A nanobody against a bacterial DUF1064 domain-containing protein

The starting design was a 124-residue nanobody that lay with its CDR2 along a strand of the target, a bacterial DUF1064 domain-containing protein. All structures and outcomes here were computed, not measured. Residues are numbered sequentially along each chain, not by an antibody scheme.

Target: MTARHKFSAVRSQRGGQKFDSKLEAAYFDHLTGLMKAGEVVGFLRQVPFHLPGSVRYVCDFLVFWADGSCTFDDPKGMETAVYRAKMRQLQVLYPWAVVRSLTFKRKTWVAEIATTGGQDA

Starting nanobody: DVQLVESGGGLVHPGGSLRLSCAASGRTSSIKEAGWFRQAPGKDREFVAAIDWASGIVYYADSVQGRFTISRDNDKNSVYLQMNSLKPEDTAVYYCAANKRPGFFPRPSNVKYWGRGTQVTVSS

Predicted starting complex, target first:
Amino acid sequence: MTARHKFSAVRSQRGGQKFDSKLEAAYFDHLTGLMKAGEVVGFLRQVPFHLPGSVRYVCDFLVFWADGSCTFDDPKGMETAVYRAKMRQLQVLYPWAVVRSLTFKRKTWVAEIATTGGQDA
Amino acid sequence: DVQLVESGGGLVHPGGSLRLSCAASGRTSSIKEAGWFRQAPGKDREFVAAIDWASGIVYYADSVQGRFTISRDNDKNSVYLQMNSLKPEDTAVYYCAANKRPGFFPRPSNVKYWGRGTQVTVSS
Repeated sequence: MTARHKFSAVRSQRGGQKFDSKLEAAYFDHLTGLMKAGEVVGFLRQVPFHLPGSVRYVCDFLVFWADGSCTFDDPKGMETAVYRAKMRQLQVLYPWAVVRSLTFKRKTWVAEIATTGGQDA
Repeated sequence: DVQLVESGGGLVHPGGSLRLSCAASGRTSSIKEAGWFRQAPGKDREFVAAIDWASGIVYYADSVQGRFTISRDNDKNSVYLQMNSLKPEDTAVYYCAANKRPGFFPRPSNVKYWGRGTQVTVSS
């Protein structure tokens, strides 16, 4: 298993964390580098949002930035009609949350804003 | 405060390329996102592209994905938009924009700082 970077390259495939996708693991590494650089304070993984009808949306990351803001970052390859419907509900029910869908293209993380979050602070 | 100055606009034929530049000056340490909006005559100002200052994460409008590339030069406090494969519908005034918080950029109402704009015209 390779979630593996320098920590995993030291051999600990079991000392690292397991990920559901290569994209999720790559974003985890990106965030870890930003933590070392002081731009990210910390992050949580697999963060659930409760929606009507006993539906859940689980966001891969909740990121706390050094400037005091936070974002819900979801590395993913494809958005479905179901996903878009959930994001519309999130915009109404969780207006304070900024949710970003992320892909990795040409050595750069590319985001799409799935919900804008609360406008005014 | 922050001042934003755009350059690089002009007239090009369809299929051509342009590179826009935006130089930021003043209290640039307060900038957390920077990017570009555009406004065609008779239309609403629309989001084009943005870059998160700290993380380097980029955002693109669907209409420009794959054709436009946003980048930043940290040493020059500058943001660039490389526009390739230009189409007549890309004709607009392009505005540099900057914000103090990430994640708000697609909405013009959330933008804290605007440049004066630079005209891009794509026609034969």

The backbone of the binder's Val58 paired with the target's Trp109 and Ala111, while Ile57 rested on the target's Tyr27, Leu102 and Ala111. The binder's Asp52 and Tyr59 both engaged the target's Arg100, and Ala54 and Ser55 lay against the target's Glu39 and Trp65. The framework's Tyr60 met the target's Val110, and its Asp62 sat near the target's like-charged Glu112. From CDR3, Phe104 reached the target's Gln119.

1. The first mutant had leucine in place of Phe104, the CDR3 residue lying against the target's Gln119. Our model estimated that the swap diminished binding. No reliable pose emerged, so the cause was uncertain, though the smaller leucine may have covered that loop less well. The starting design remained the current lead.

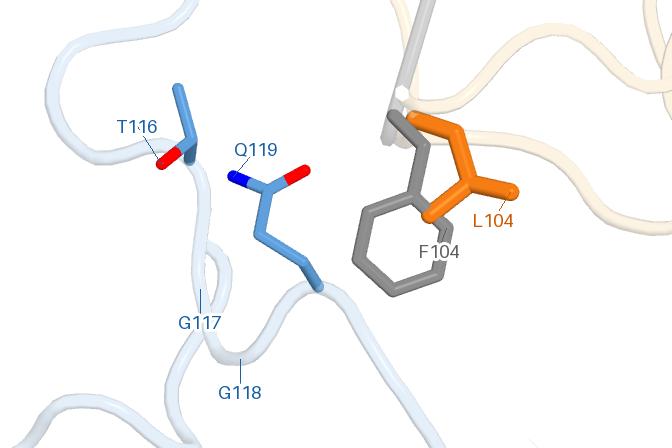
Leucine in place of Phe104, laid onto the earlier pose near the target's Thr116 and Gln119, with the old side chain gray, the new one orange and target residues blue. The close-ups each come from a single predicted structure, whose polar contacts are dashed; the text goes by what most predictions agree on, which may be fewer bonds.

2. Aspartate went in place of Pro106, a CDR3 residue with no stable target contact. In summary, the prediction was a neutral change. The aspartate found no partner either, and the swap was not kept.

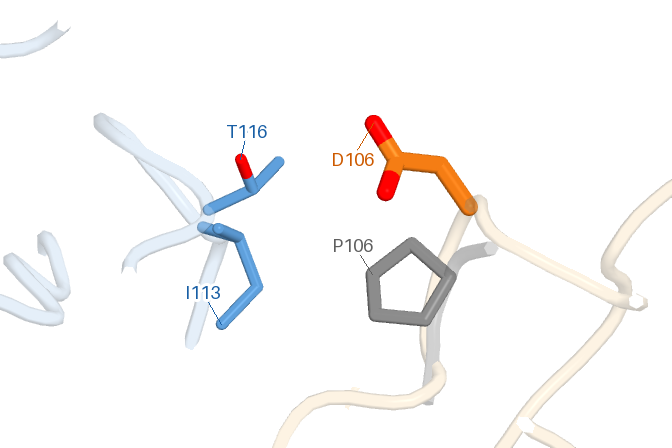
Aspartate in place of Pro106, with the target's Ile113 and Thr116.

3. This mutant combined glycine in place of Ala54, methionine in place of Tyr59 and tyrosine in place of Phe104. Ala54 had touched the target's Glu39, and Phe104 its Gln119; Tyr59 had hydrogen-bonded to its Arg100 and lain against Arg100, Ala111 and Ile113. Affinity was estimated to be lower than that of the current lead, and the mutant could not be placed with confidence. Losing Tyr59's ring and hydroxyl was a plausible cause, but the swaps could not be separated. All were dropped.

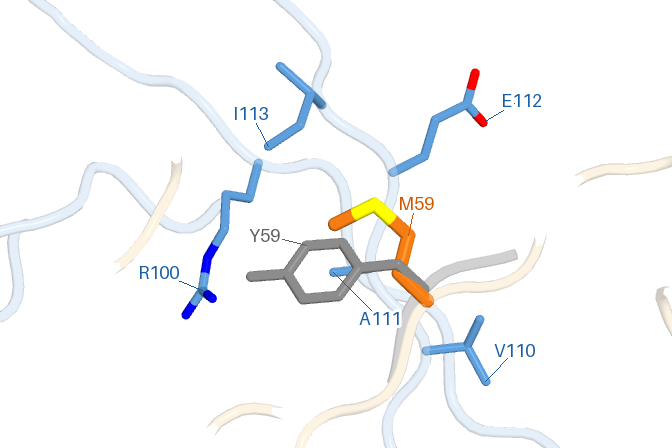
Methionine in place of Tyr59, with the target's Arg100, Ala111 and Ile113.

4. Next came proline in place of Tyr59 alone, at the same contact with the target's Arg100, Ala111 and Ile113. Our model estimated that this weakened binding, and it gave no dependable pose. Proline, like methionine, lacks the aromatic ring and hydroxyl, and it may also have distorted the CDR2 backbone. Tyr59 stayed.

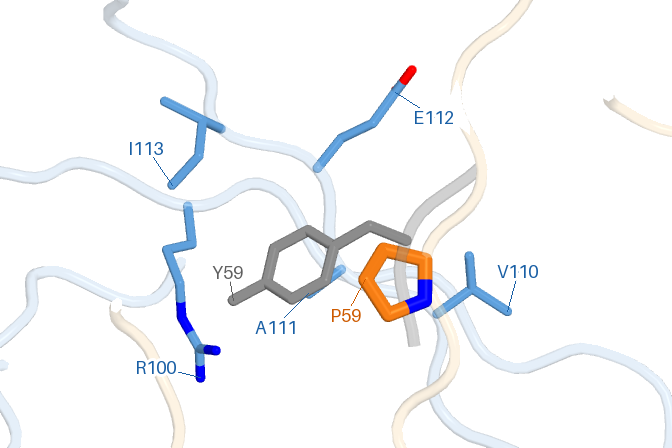
Proline in place of Tyr59, beside the target's Arg100 and Val110 to Ile113.

5. Lysine went in place of Pro106, which had no lasting hold on the target. The predicted result was an improvement, and this mutant became the current lead. The contacts did not explain it: the lysine made no consistent contact, and the binder's Asp52 lost its salt bridge to the target's Arg100.

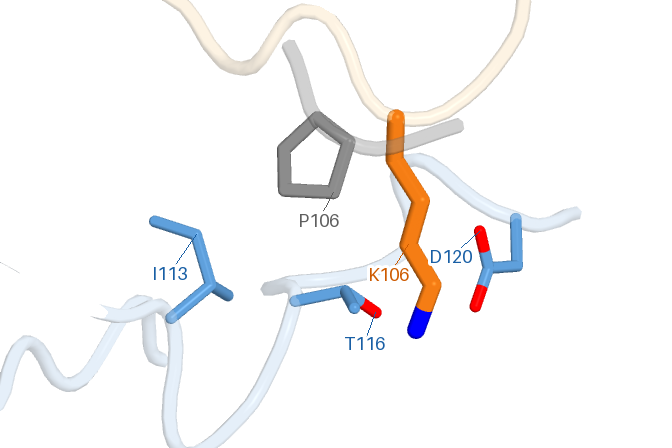
Lysine in place of Pro106, with the target's Ile113, Thr116 and Asp120.

6. Alanine went in place of Val58, whose side chain rested on the target's Thr108 and Val110 while its backbone paired with Trp109 and Ala111. Affinity was estimated to be far lower than that of the current lead, with no trustworthy pose. Alanine can form the same backbone bonds, so the side chain probably mattered: branched valine favors a strand conformation and covers more of its neighbors. Valine was retained.

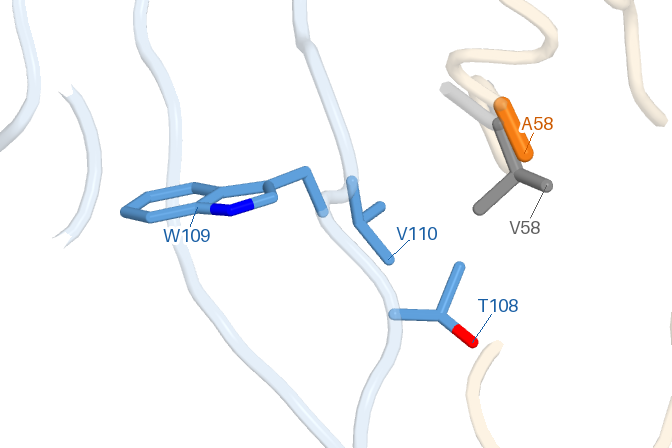
Alanine in place of Val58, opposite the target's Thr108, Trp109 and Val110.

7. Arginine went in place of the binder's Pro102, which sat in CDR3 against the target's Asp67. Our model estimated that it boosted binding greatly. The arginine formed a salt bridge with Asp67, hydrogen-bonded to the target's Ser69 and lay along its Trp65 and Thr71. Lys32 in CDR1 now touched Asp67 too. A long, positive side chain apparently suited this patch, pairing its tip with the acid while covering the neighboring strands. This became the current lead.

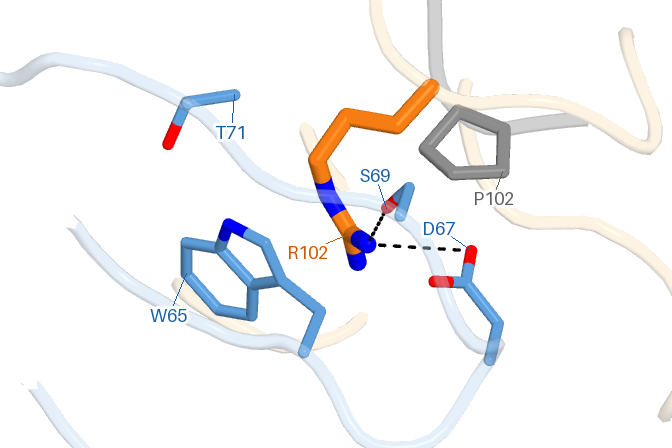
Arginine in place of Pro102, with the target's Trp65, Asp67, Ser69 and Thr71.

8. Isoleucine went in place of the binder's Val111, a CDR3 residue without a steady partner on the target. The prediction amounted to a neutral change. Isoleucine also stayed clear of the target, and although the binder's Asp52 regained its salt bridge to the target's Arg100, the swap was not carried forward.

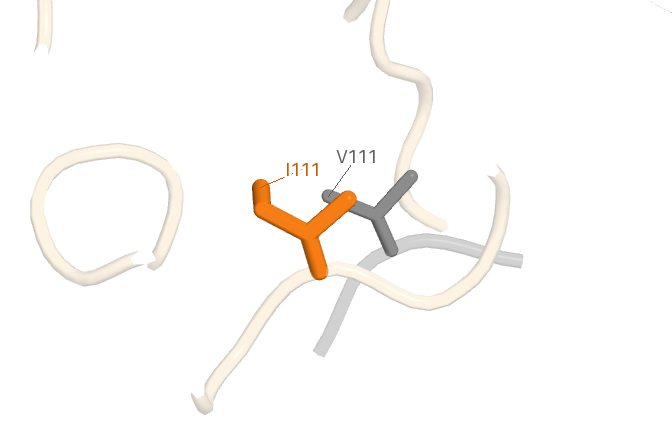
Isoleucine in place of Val111, with no target residue near enough to draw.

9. Glutamine went in place of Asp52 in CDR2, which in the current lead only grazed the target's Arg100. The mutant's affinity was estimated to be lower. Glutamine hydrogen-bonded to Arg100, while the binder's Lys32 lost contact with the target's Asp67, and Ile57 with the target's Ala111. A neutral hydrogen bond was probably a poor substitute for a negative charge near the arginine. The swap was discarded.

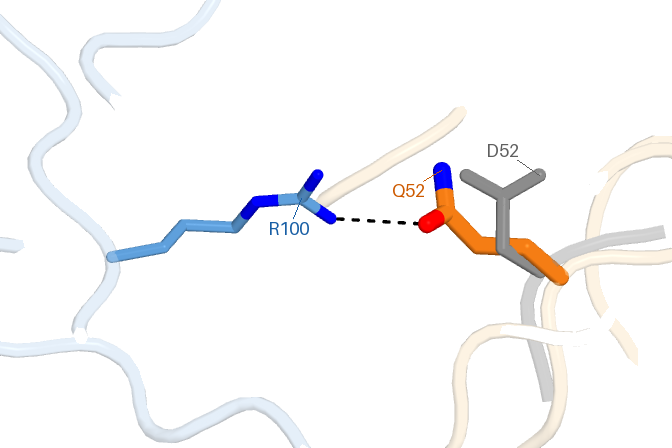
Glutamine in place of Asp52, facing the target's Arg100.

10. This mutant carried glutamate in place of Ser55, glutamine in place of Ile57 and serine in place of Arg102. Ser55 had made a backbone hydrogen bond to the target's His30 and touched its Leu34 and Trp65. Ile57 had nestled among the target's Tyr27, Leu102, Trp109 and Ala111, and Arg102 had bridged to its Asp67. Our model estimated that binding fell sharply, and no convincing pose was found. Polar groups on a largely hydrophobic surface and the removal of a salt bridge could each have contributed. None of the swaps was kept.

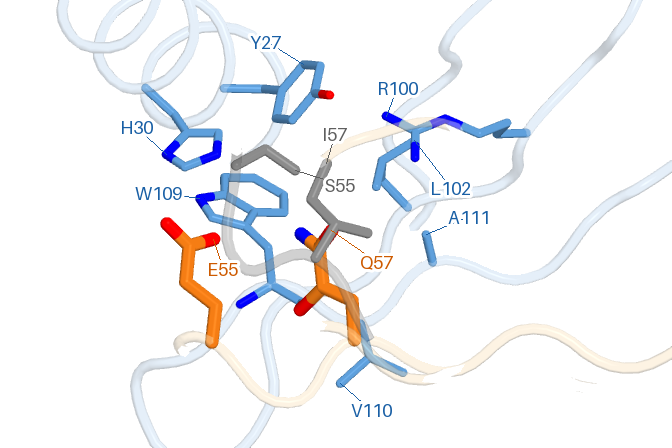
Glutamine in place of Ile57 and glutamate in place of Ser55, near the target's Tyr27, His30, Leu102 and Trp109.

11. Phenylalanine in place of Ser55 came with threonine in place of Val58 and leucine in place of Phe104. Ser55 had sat by the target's His30, Leu34 and Trp65, Val58 on its Thr108 and Val110, and Phe104 by its Gln119. The predicted outcome was a large setback, without a credible pose. Crowding at position 55 or added polarity at 58 might have been responsible, and the leucine had already fared poorly alone. The current lead stood.

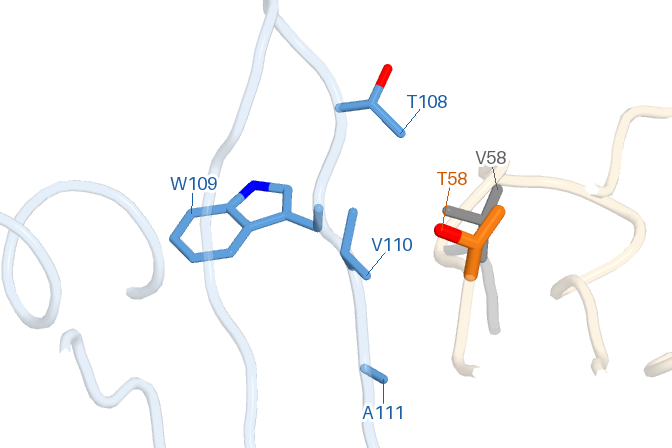
Threonine in place of Val58, along the target's Thr108 to Ala111.

12. Glycine in place of Ala54, which touched the target's Glu39, was now tried alone. Affinity was estimated to be close to that of the current lead. Glycine merely brushed the target's Leu34 and Glu39, and the binder's Ile57 slipped off the target's Ala111. The methyl group seemed to contribute little, but alanine stayed.

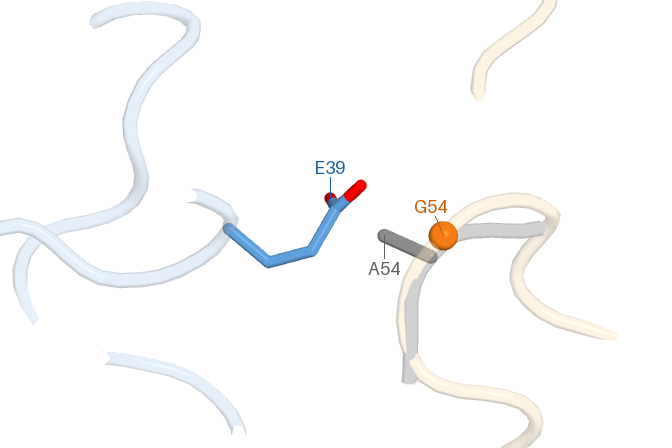
Glycine in place of Ala54, next to the target's Glu39.

13. Glutamate went in place of Asp52, still only in glancing contact with the target's Arg100. Our model estimated that it boosted binding. Glutamate formed a salt bridge with Arg100, while the binder's Lys32 and Ile57 gave up the same contacts as with glutamine. Since those two side chains are similar in length, the comparison pointed to charge as the difference, with the extra methylene probably giving better reach than aspartate. This became the current lead.

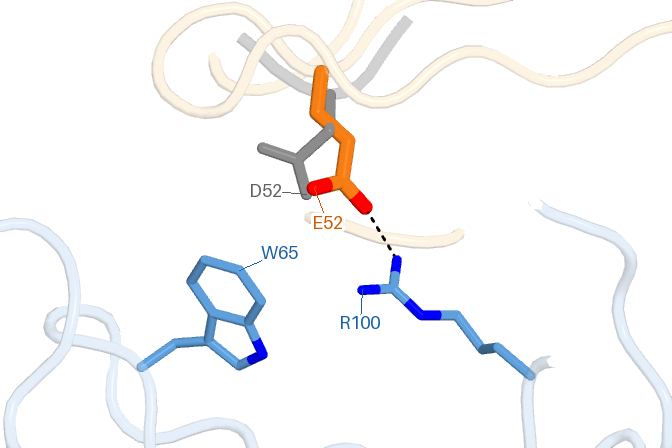
Glutamate in place of Asp52, with the target's Trp65 and Arg100.

14. Tyrosine went in place of Ile57, which rested on the target's Tyr27 and Leu102. The prediction was a severe setback. Yet tyrosine hydrogen-bonded to the target's Tyr27 and His30 and pressed against both, as well as Trp65, Arg100, Leu102 and Trp109. Meanwhile the binder's Ser55 lost its hold on the target's His30 and Leu34. The bulky, polar-tipped ring probably pushed CDR2 off the helix, a cost its new contacts did not repay. Isoleucine stayed.

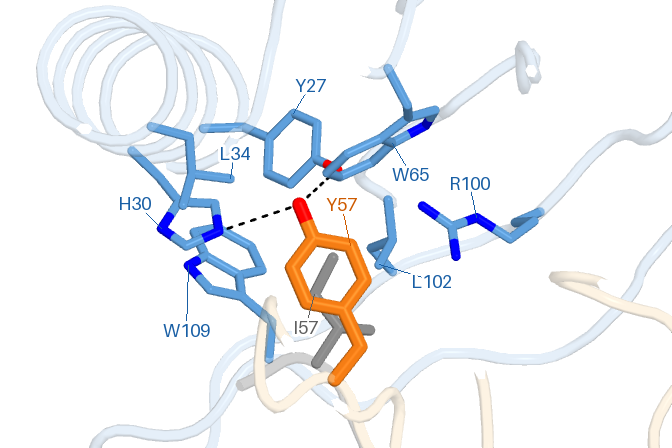
Tyrosine in place of Ile57, among the target's Tyr27, His30, Trp65, Leu102 and Trp109.

15. This mutant had proline in place of Lys32, alanine in place of Gly103 and arginine in place of Phe104. Lys32 had just skimmed the target's Asp67, and neither CDR3 residue had a steady contact by then. Affinity was estimated to be higher than that of the current lead, which the mutant replaced. The new residues made only light contact: Pro32 with the target's Asp67, Ala103 with its Val98, Arg100 and Ile113, and Arg104 with its Val98, Thr116 and Gln119. The binder's Phe105 settled onto the target's Ile113, while Tyr60 left the target's Val110. CDR3 may have seated better, but no single swap could be credited.

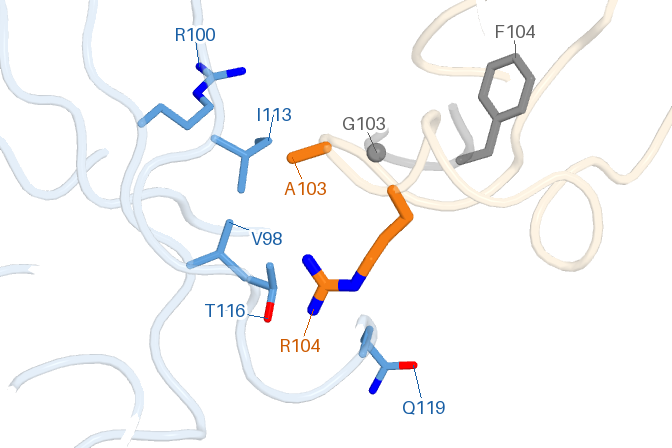
Arginine in place of Phe104 and alanine in place of Gly103, with the target's Val98, Arg100, Ile113, Thr116 and Gln119.

16. Lysine went in place of Phe105, the CDR3 ring lying on the target's Ile113. Our model estimated that it diminished binding. Lysine lay against the target's Thr116 and Asp120 instead, the binder's Arg104 leaned onto the target's Val98, and the binder's Arg102 came near the target's like-charged Arg100. Lost hydrophobic contact and added repulsion were the likely costs, and Phe105 was retained.

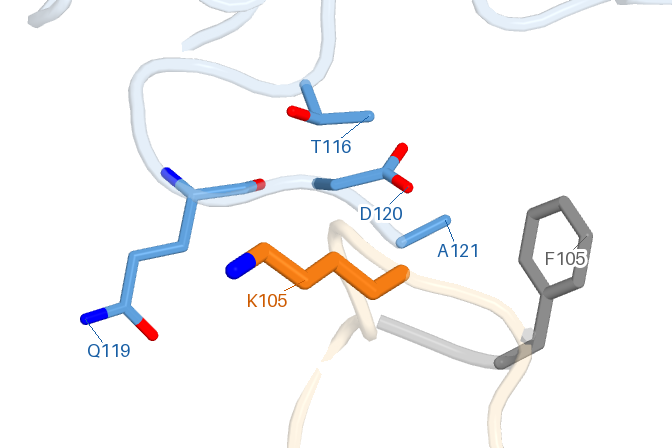
Lysine in place of Phe105, with the old binder laid onto the new pose near the target's Thr116, Gln119 and Asp120.

The best design was mutant 15, carrying Pro32, Glu52, Arg102, Ala103, Arg104 and Lys106. It was predicted to bind far better than the start, with a confidently modelled interface that also had the binder's Arg107 against the target's Asp120.

Final nanobody: DVQLVESGGGLVHPGGSLRLSCAASGRTSSIPEAGWFRQAPGKDREFVAAIEWASGIVYYADSVQGRFTISRDNDKNSVYLQMNSLKPEDTAVYYCAANKRRARFKRPSNVKYWGRGTQVTVSS

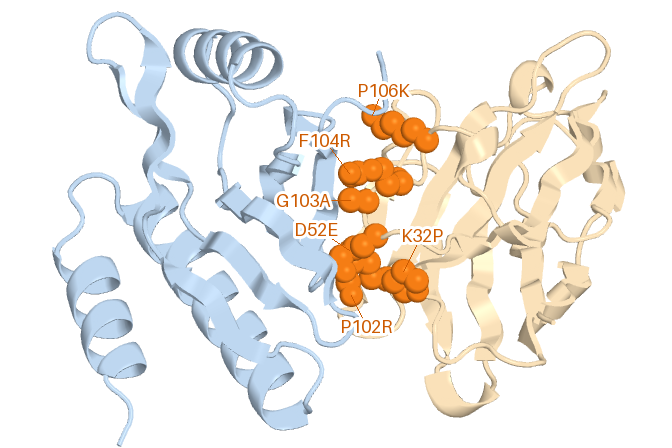
The final complex, with the target pale blue, the binder pale orange and side chains that differ from the start as orange spheres.

For this target, the predictions favored a CDR2 paired with the strand at Trp109 and Ala111. On the binder, that meant valine at 58 and a compact hydrophobic isoleucine at 57, facing the target's Tyr27 and Leu102. Serine at 55 stayed by the target's helix, though it was never changed alone. The target's Arg100 was best met by an acid with reach, Glu52, alongside the ring and hydroxyl of Tyr59. In CDR3, the predictions favored arginine at 102 for the target's Asp67, phenylalanine at 105 for its Ile113 and, for unclear reasons, lysine at 106. They argued against shrinking Val58, putting a bulky ring at 57, replacing Tyr59 with proline, neutralizing position 52 or exchanging Phe105 for a positive charge.